The target is the antibiotic biosynthesis monooxygenase from Hyphomicrobiales: MTARRDGYAVIVTFAVEPAYREAFRHAILGNASASRTLEPGCSVFDVCESEDGSEVFLYEIYDSEAAFREHLATDHFRRFDALVAPWVVDKRVKTYHRLVKD

The starting antibody Fv, numbered sequentially along each chain (H: heavy, L: light, target unprefixed): VH: QVQLLQSGAELVRPGASVTLSCKASGYTSADLHMHWVKQTPVRGLDWIGAFYPEYNLTASNQKVKGRAILTADKSSSTAYMELRSLTSEDSAVYYCTRFAGYDGIAVWGTGTTVTVSS VL: DVLMTQTPLSLPVSLGGQASISCRSSQSLVDWNGENSLEWYLQKPGQSPKLLIYKASNRASGVPDRFSGSGSGTDFTLKISRVETEDLGVYYCFQRFRMPLTFGGGTKLEIK

Computed backbone of the complex, before any changes:
Amino acid sequence: MTARRDGYAVIVTFAVEPAYREAFRHAILGNASASRTLEPGCSVFDVCESEDGSEVFLYEIYDSEAAFREHLATDHFRRFDALVAPWVVDKRVKTYHRLVKD
Amino acid sequence: QVQLLQSGAELVRPGASVTLSCKASGYTSADLHMHWVKQTPVRGLDWIGAFYPEYNLTASNQKVKGRAILTADKSSSTAYMELRSLTSEDSAVYYCTRFAGYDGIAVWGTGTTVTVSS
Amino acid sequence: DVLMTQTPLSLPVSLGGQASISCRSSQSLVDWNGENSLEWYLQKPGQSPKLLIYKASNRASGVPDRFSGSGSGTDFTLKISRVETEDLGVYYCFQRFRMPLTFGGGTKLEIK
């Protein structure tokens, strides 16, 4: 009757300049798709947005912190990150160990 | 090896428009986003804007808003900049460039001299 | 707009000597991954600008190790040891963190 750590959760929020919101949506959906299909260590990459699209929320699950570091080194992430950086007003990243019931 | 080949020098009258071209060769044309930079002896290098064809998105410097129209033709791997309502202050060398990505490789075009004279 | 201030505007140097160019931004250039979004370019007479340094301190491919970049946040420095004639031209710093993208005013490197 104990919990164990199984997975590494990454929560990202973006605030995006109005002029770039549509482009950001397409770019982040592309990065999410690439992460799920090309990274065996990425099991979840959900993209959500606020009602007016001004904030974008990511829920990502990786096998481990090492798998997340591999994600950061991928070509698709690096291209996405460089592309969107000047479109973004604010970005916050929080990491967690996912808990599961034994 | 990536190269950016720009169109030749332009001599135009005030109030006219000019379209500059920038043909990319030697790389994959999966994304043809392109930046444009103006250079004068007095002001040095000034970023004009960029066009991102994948997103049909133009980002432009407020200084040229409404006068610079940035486009691209993926089938010919060519980016374009149309400058409208030209004045003598638009006389400059104009570069297209693909700034460095994560790999530290930047490519600049050869430059196009635009001279605006009455 | 992020203002990029370079000093000096003109820098005479002896062949084989050292050169140091300062670039100061009006806002921090540290991005959300903790990296500095600052580049250095050299434009030789009659040529297009060429990238020397990206992310403040990484040398672009083919750039000699006598070029080094340093600094973080708002203050950046390009150093050139053992200056050669091929190093002459105008040096620009450039930020890509905030729209509009902006260049420094340039520093002309000259032989004394």

Every structure and binding outcome here comes from prediction, with nothing measured.

The first variant pairs H:L57I with H:Y102I and is a poorer predicted binder than the starting design, which remains the incumbent, or best design so far. Originally, H:Leu57 in CDR-H2 rests against the target's Tyr20, Ala23 and Trp87, while H:Tyr102 in CDR-H3 hydrogen-bonds to Asp75 and lies along Arg78 and Arg79. The mutant cannot be placed reliably on the target, and neither mutation can be blamed separately.

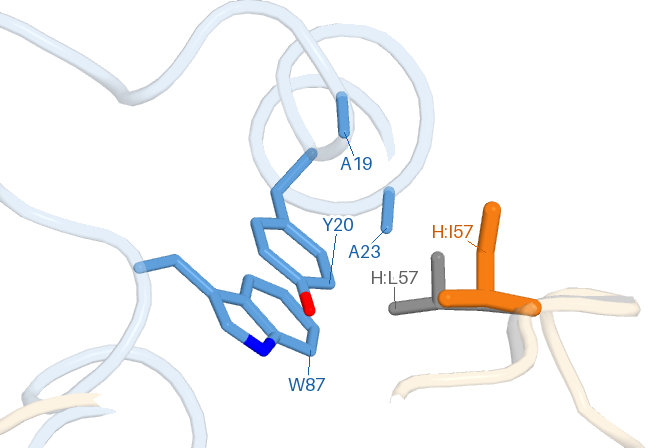
H:L57I beside target Tyr20, Ala23 and Trp87, with the old side chain gray, the new one orange and the target's residues blue. The close-ups each come from a single predicted structure, whose polar contacts are dashed; the text counts only contacts that most of the models share.

H:L57R alone is predicted to be very harmful. Leucine's contacts with Tyr20, Ala23 and Trp87 give way to an uncertain binding mode. A long, charged side chain probably suits this largely nonpolar patch badly, since burying a charge is costly.

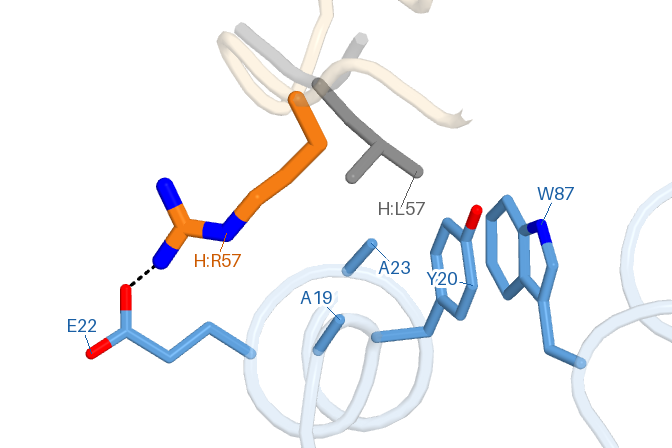
H:L57R near target Tyr20, Glu22, Ala23 and Trp87.

H:Y102F is predicted to be harmless, but brings no gain and is not kept. Removing the hydroxyl loses the interaction with Asp75, while the ring stays against Arg78 and Arg79. In this background, the hydrogen bond appears dispensable.

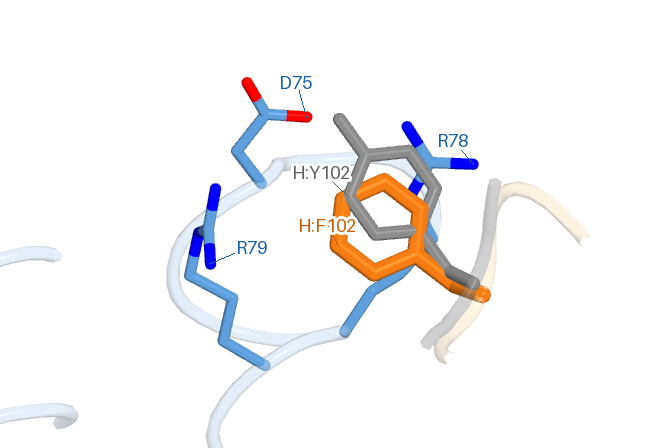
H:Y102F with target Asp75, Arg78 and Arg79.

Combining H:Y52H with L:R98Y gives a poorer predicted binder. In the incumbent, H:Tyr52 in CDR-H2 leans on Leu83 and Trp87, and L:Arg98 in CDR-L3 hydrogen-bonds to the Val88 backbone. Either interaction could suffer, but the modelled complex is too uncertain to show which.

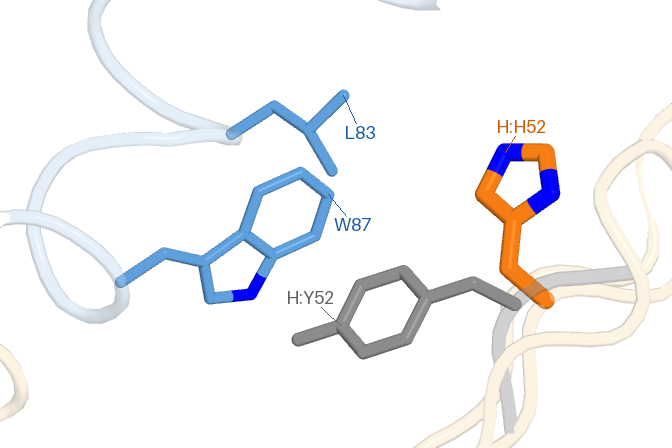
H:Y52H, overlaid on the incumbent's pose, with target Leu83 and Trp87.

L:R96K with L:M99S, both in CDR-L3, is predicted to be harmful. L:Arg96 only grazes Pro86, whereas L:Met99 sits against it, and the mutant has no dependable pose. Serine may be too small and polar to cover the proline ring, though the lysine could also contribute.

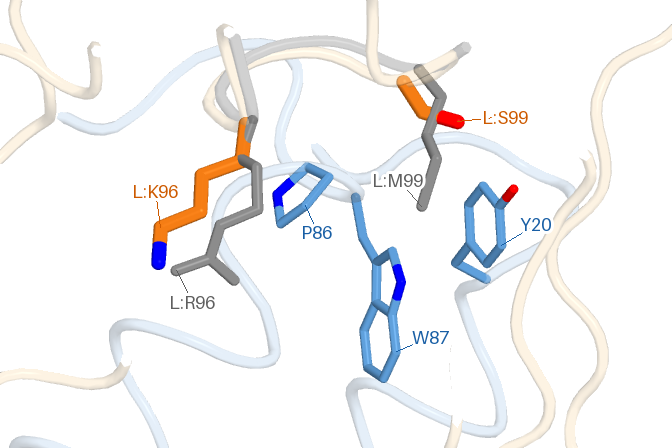
L:M99S and L:R96K near target Tyr20, Pro86 and Trp87.

With L:R98W, the Fv is a poorer predicted binder. Its placement becomes doubtful, possibly because a rigid indole cannot reproduce arginine's hydrogen bond to the Val88 backbone. That reading also fits the earlier variant with tyrosine here.

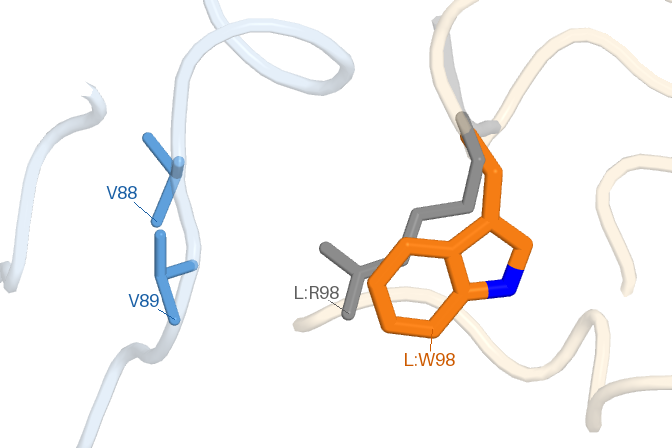
L:R98W beside target Val88 and Val89.

H:Y55P, in CDR-H2, is predicted to be harmful. The tyrosine spreads across Ala23, His26, Ala27, Leu83 and Trp87, and no trustworthy complex emerges with proline. Proline both removes the aromatic ring and constrains the backbone, so it may distort the loop.

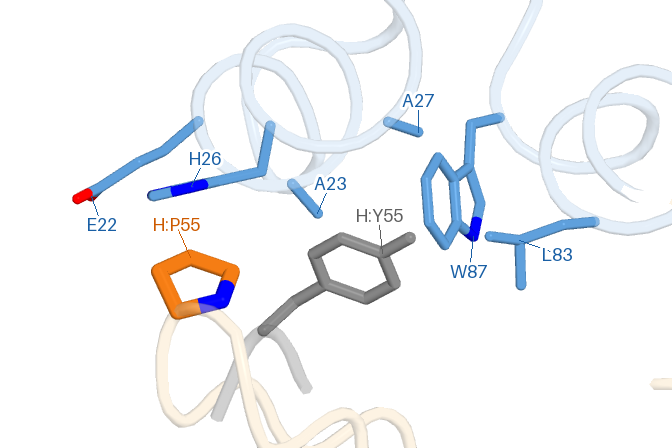
H:Y55P among target Ala23, His26, Ala27, Leu83 and Trp87.

H:Y52N makes a much poorer predicted binder. The ring that lay against Leu83 and Trp87 becomes a short polar amide, and the pose is no longer well defined. Together with the histidine variant, this suggests that the site needs a large, fairly hydrophobic side chain.

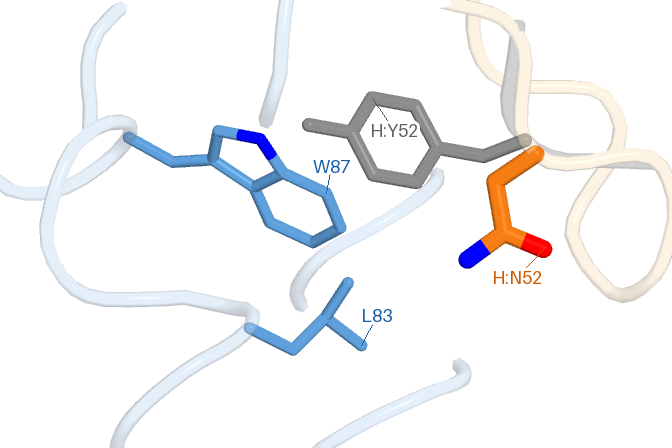
H:Y52N, superposed on the incumbent's pose, with target Leu83 and Trp87.

H:Y55E leaves predicted binding about level, so the incumbent stays. Glutamate still reaches Ala23 and Trp87 while giving up His26, Ala27 and Leu83. The tyrosine's broad footprint thus seems optional, which points toward backbone geometry as the trouble with proline.

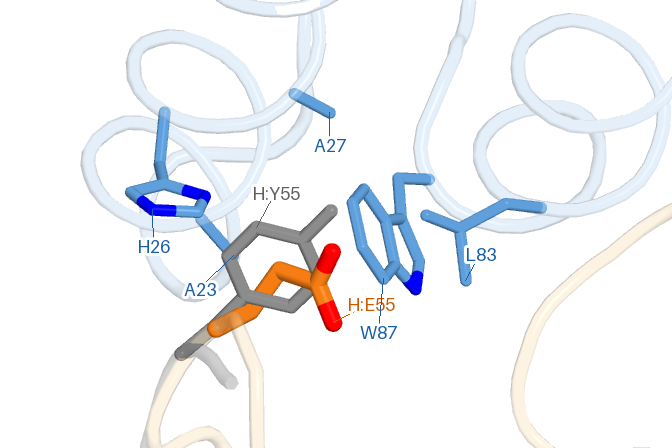
H:Y55E with target Ala23, His26, Ala27, Leu83 and Trp87.

A far poorer predicted binder results from H:L57Y. Where leucine fits against Tyr20, Ala23 and Trp87, tyrosine yields no convincing arrangement. As with arginine, the side chain may simply be too large for the space.

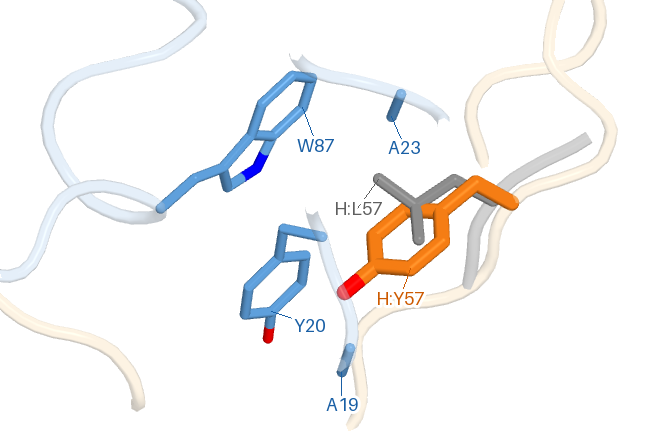
H:L57Y, overlaid on the incumbent's pose, near target Tyr20, Ala23 and Trp87.

L:M99L is predicted to be harmless, with no benefit to carry forward. Leucine retains methionine's contact with Pro86 and adds Tyr20. Another hydrophobic residue is evidently tolerated, but reaching Tyr20 is not enough in itself.

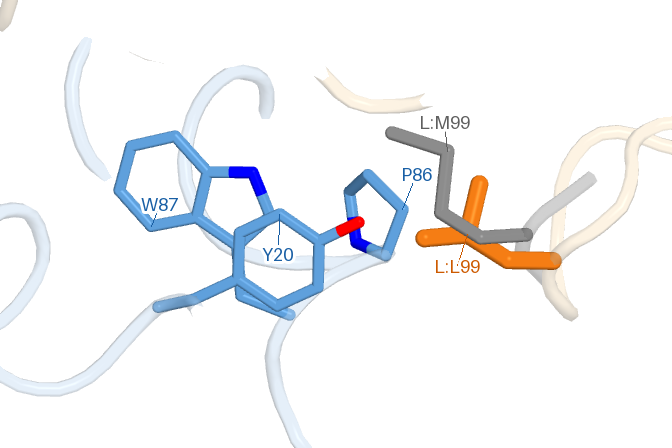
L:M99L beside target Tyr20, Pro86 and Trp87.

H:L57V together with L:M99W gives a better predicted binder, which becomes the incumbent. H:Val57 keeps Tyr20 and Trp87 but lets go of Ala23, and L:Trp99 covers Tyr20 as well as Pro86. Nearby, H:Tyr55 loses Ala23 and H:Ala59 loses Tyr20. A smaller residue and a larger one may complement each other around Tyr20, though the credit belongs to the pair.

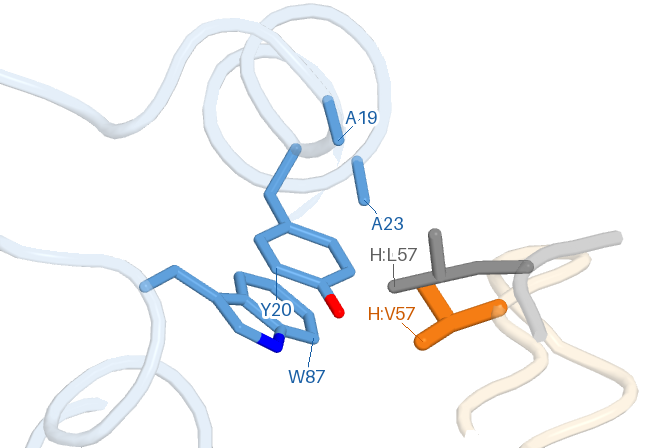
H:L57V with target Tyr20, Ala23 and Trp87.

On this new background, H:H33G in CDR-H1 is predicted to be harmful. The histidine only brushes Leu83, and glycine makes no lasting contact. So small a loss hardly explains the result; glycine may loosen the loop or remove support for neighbouring side chains.

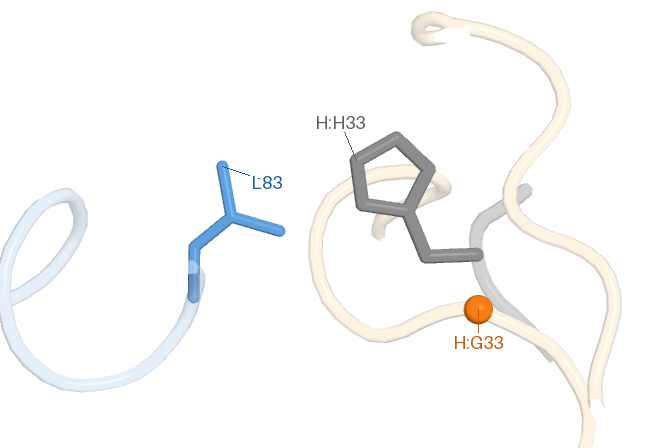
H:H33G near target Leu83.

The variant carrying H:V57Y and L:F97W is a much poorer predicted binder. It replaces the valine against Tyr20 and Trp87 and enlarges a CDR-L3 residue at the edge of Pro86, leaving no reliable pose. Crowding at H:57 would match the earlier tyrosine result, although L:F97W is not tested alone.

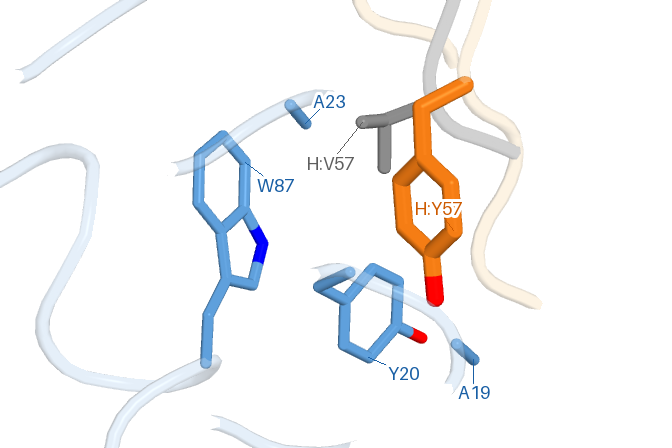
H:V57Y, superposed on the incumbent's pose, with target Tyr20, Ala23 and Trp87.

H:V57L plus H:Y102F is predicted to be strongly harmful. In the incumbent, H:Val57 meets Tyr20 and Trp87, while H:Tyr102 hydrogen-bonds to Asp75 and touches Arg78; the mutant cannot be positioned with confidence. This same leucine and phenylalanine were tolerated together alongside L:Met99, so their effect seems to depend on L:Trp99. A harmless substitution needs rechecking once the background changes.

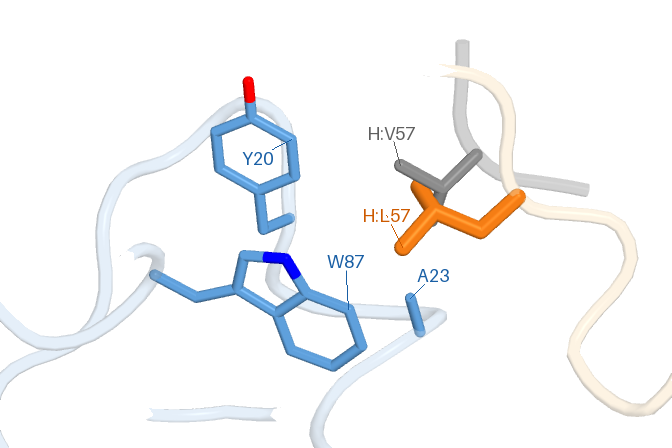
H:V57L beside target Tyr20, Ala23 and Trp87.

L:D31L, in CDR-L1, produces a far better predicted binder and is kept. The aspartate has no stable target contact, and leucine only skims Ala85. Elsewhere, H:Glu54 gains a backbone hydrogen bond to His26, and H:Tyr55 and H:Val57 pick up Ala23, while H:Tyr55 leaves Trp87 and L:Trp32 leaves Val88 and Val89. Removing a charge beside a nonpolar surface may let the whole Fv settle differently, since leucine's own contact seems too light to explain the gain.

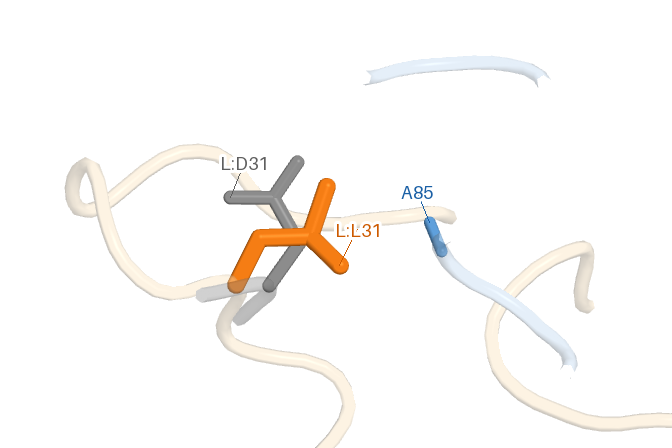
L:D31L near target Ala85.

L:S37A, also in CDR-L1, is predicted to be helpful and joins the incumbent. Neither serine nor alanine holds a contact with the target, so direct interactions offer no explanation. Losing the hydroxyl might change how the loop is supported.

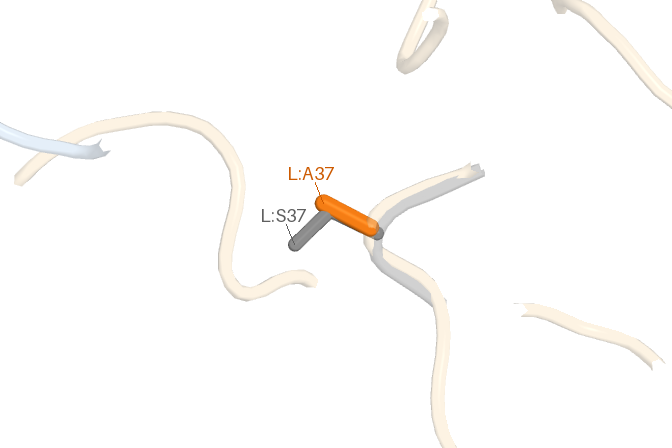
L:S37A, with no target residue near enough to draw.

L:F97Y makes no appreciable difference to predicted binding, and phenylalanine stays. Both rings lightly touch Ala85 and Pro86, so the added hydroxyl appears to contribute little.

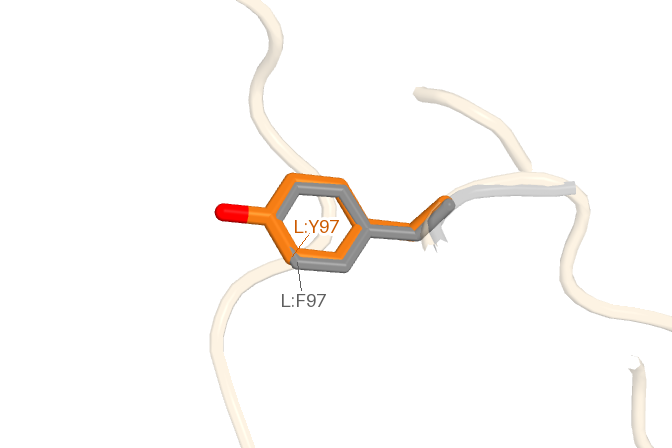
L:F97Y, with no target residue within drawing range.

The best design overall carries H:L57V, L:D31L, L:S37A and L:M99W. It is a far better predicted binder than the start, with a confidently modelled interface: VH: QVQLLQSGAELVRPGASVTLSCKASGYTSADLHMHWVKQTPVRGLDWIGAFYPEYNVTASNQKVKGRAILTADKSSSTAYMELRSLTSEDSAVYYCTRFAGYDGIAVWGTGTTVTVSS VL: DVLMTQTPLSLPVSLGGQASISCRSSQSLVLWNGENALEWYLQKPGQSPKLLIYKASNRASGVPDRFSGSGSGTDFTLKISRVETEDLGVYYCFQRFRWPLTFGGGTKLEIK

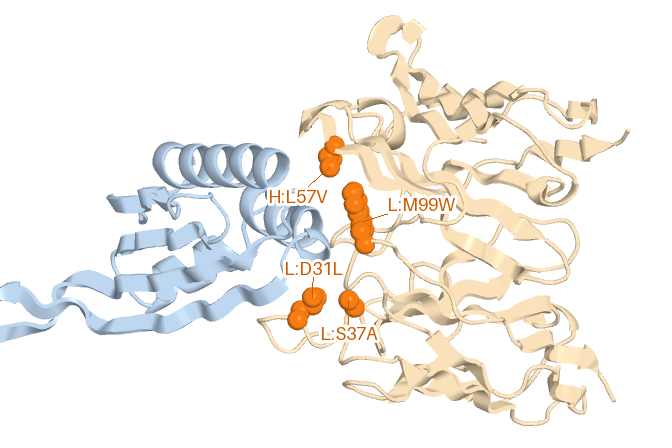
The final complex, with the target pale blue, the binder pale orange and side chains that differ from the start as orange spheres.

For this target, the predictions favor closely fitted hydrophobic cover over Tyr20, Ala23, Leu83, Pro86 and Trp87. That means tyrosine at H:52 against Leu83 and Trp87, and a compact valine at H:57 paired with tryptophan at L:99. In the final model, that tryptophan contacts Tyr20, Pro86 and Trp87, and its backbone hydrogen-bonds to the backbone of Pro86.

Around this patch, they favor arginine at L:98, which ends up forming a salt bridge with Glu17 as well as its hydrogen bond to Val88. Tyrosine is the safer choice at H:102, against Asp75, Arg78 and Arg79. In CDR-L1, leucine at L:31 and alanine at L:37 are preferred despite little or no direct contact, and L:Trp32 in the same loop lies against Phe77, Lys91 and Val93 and hydrogen-bonds to Asp81.

The same predictions argue against bulky or charged residues at H:57, small polar ones at H:52, aromatics at L:98, proline at the otherwise more forgiving H:55, and glycine at H:33.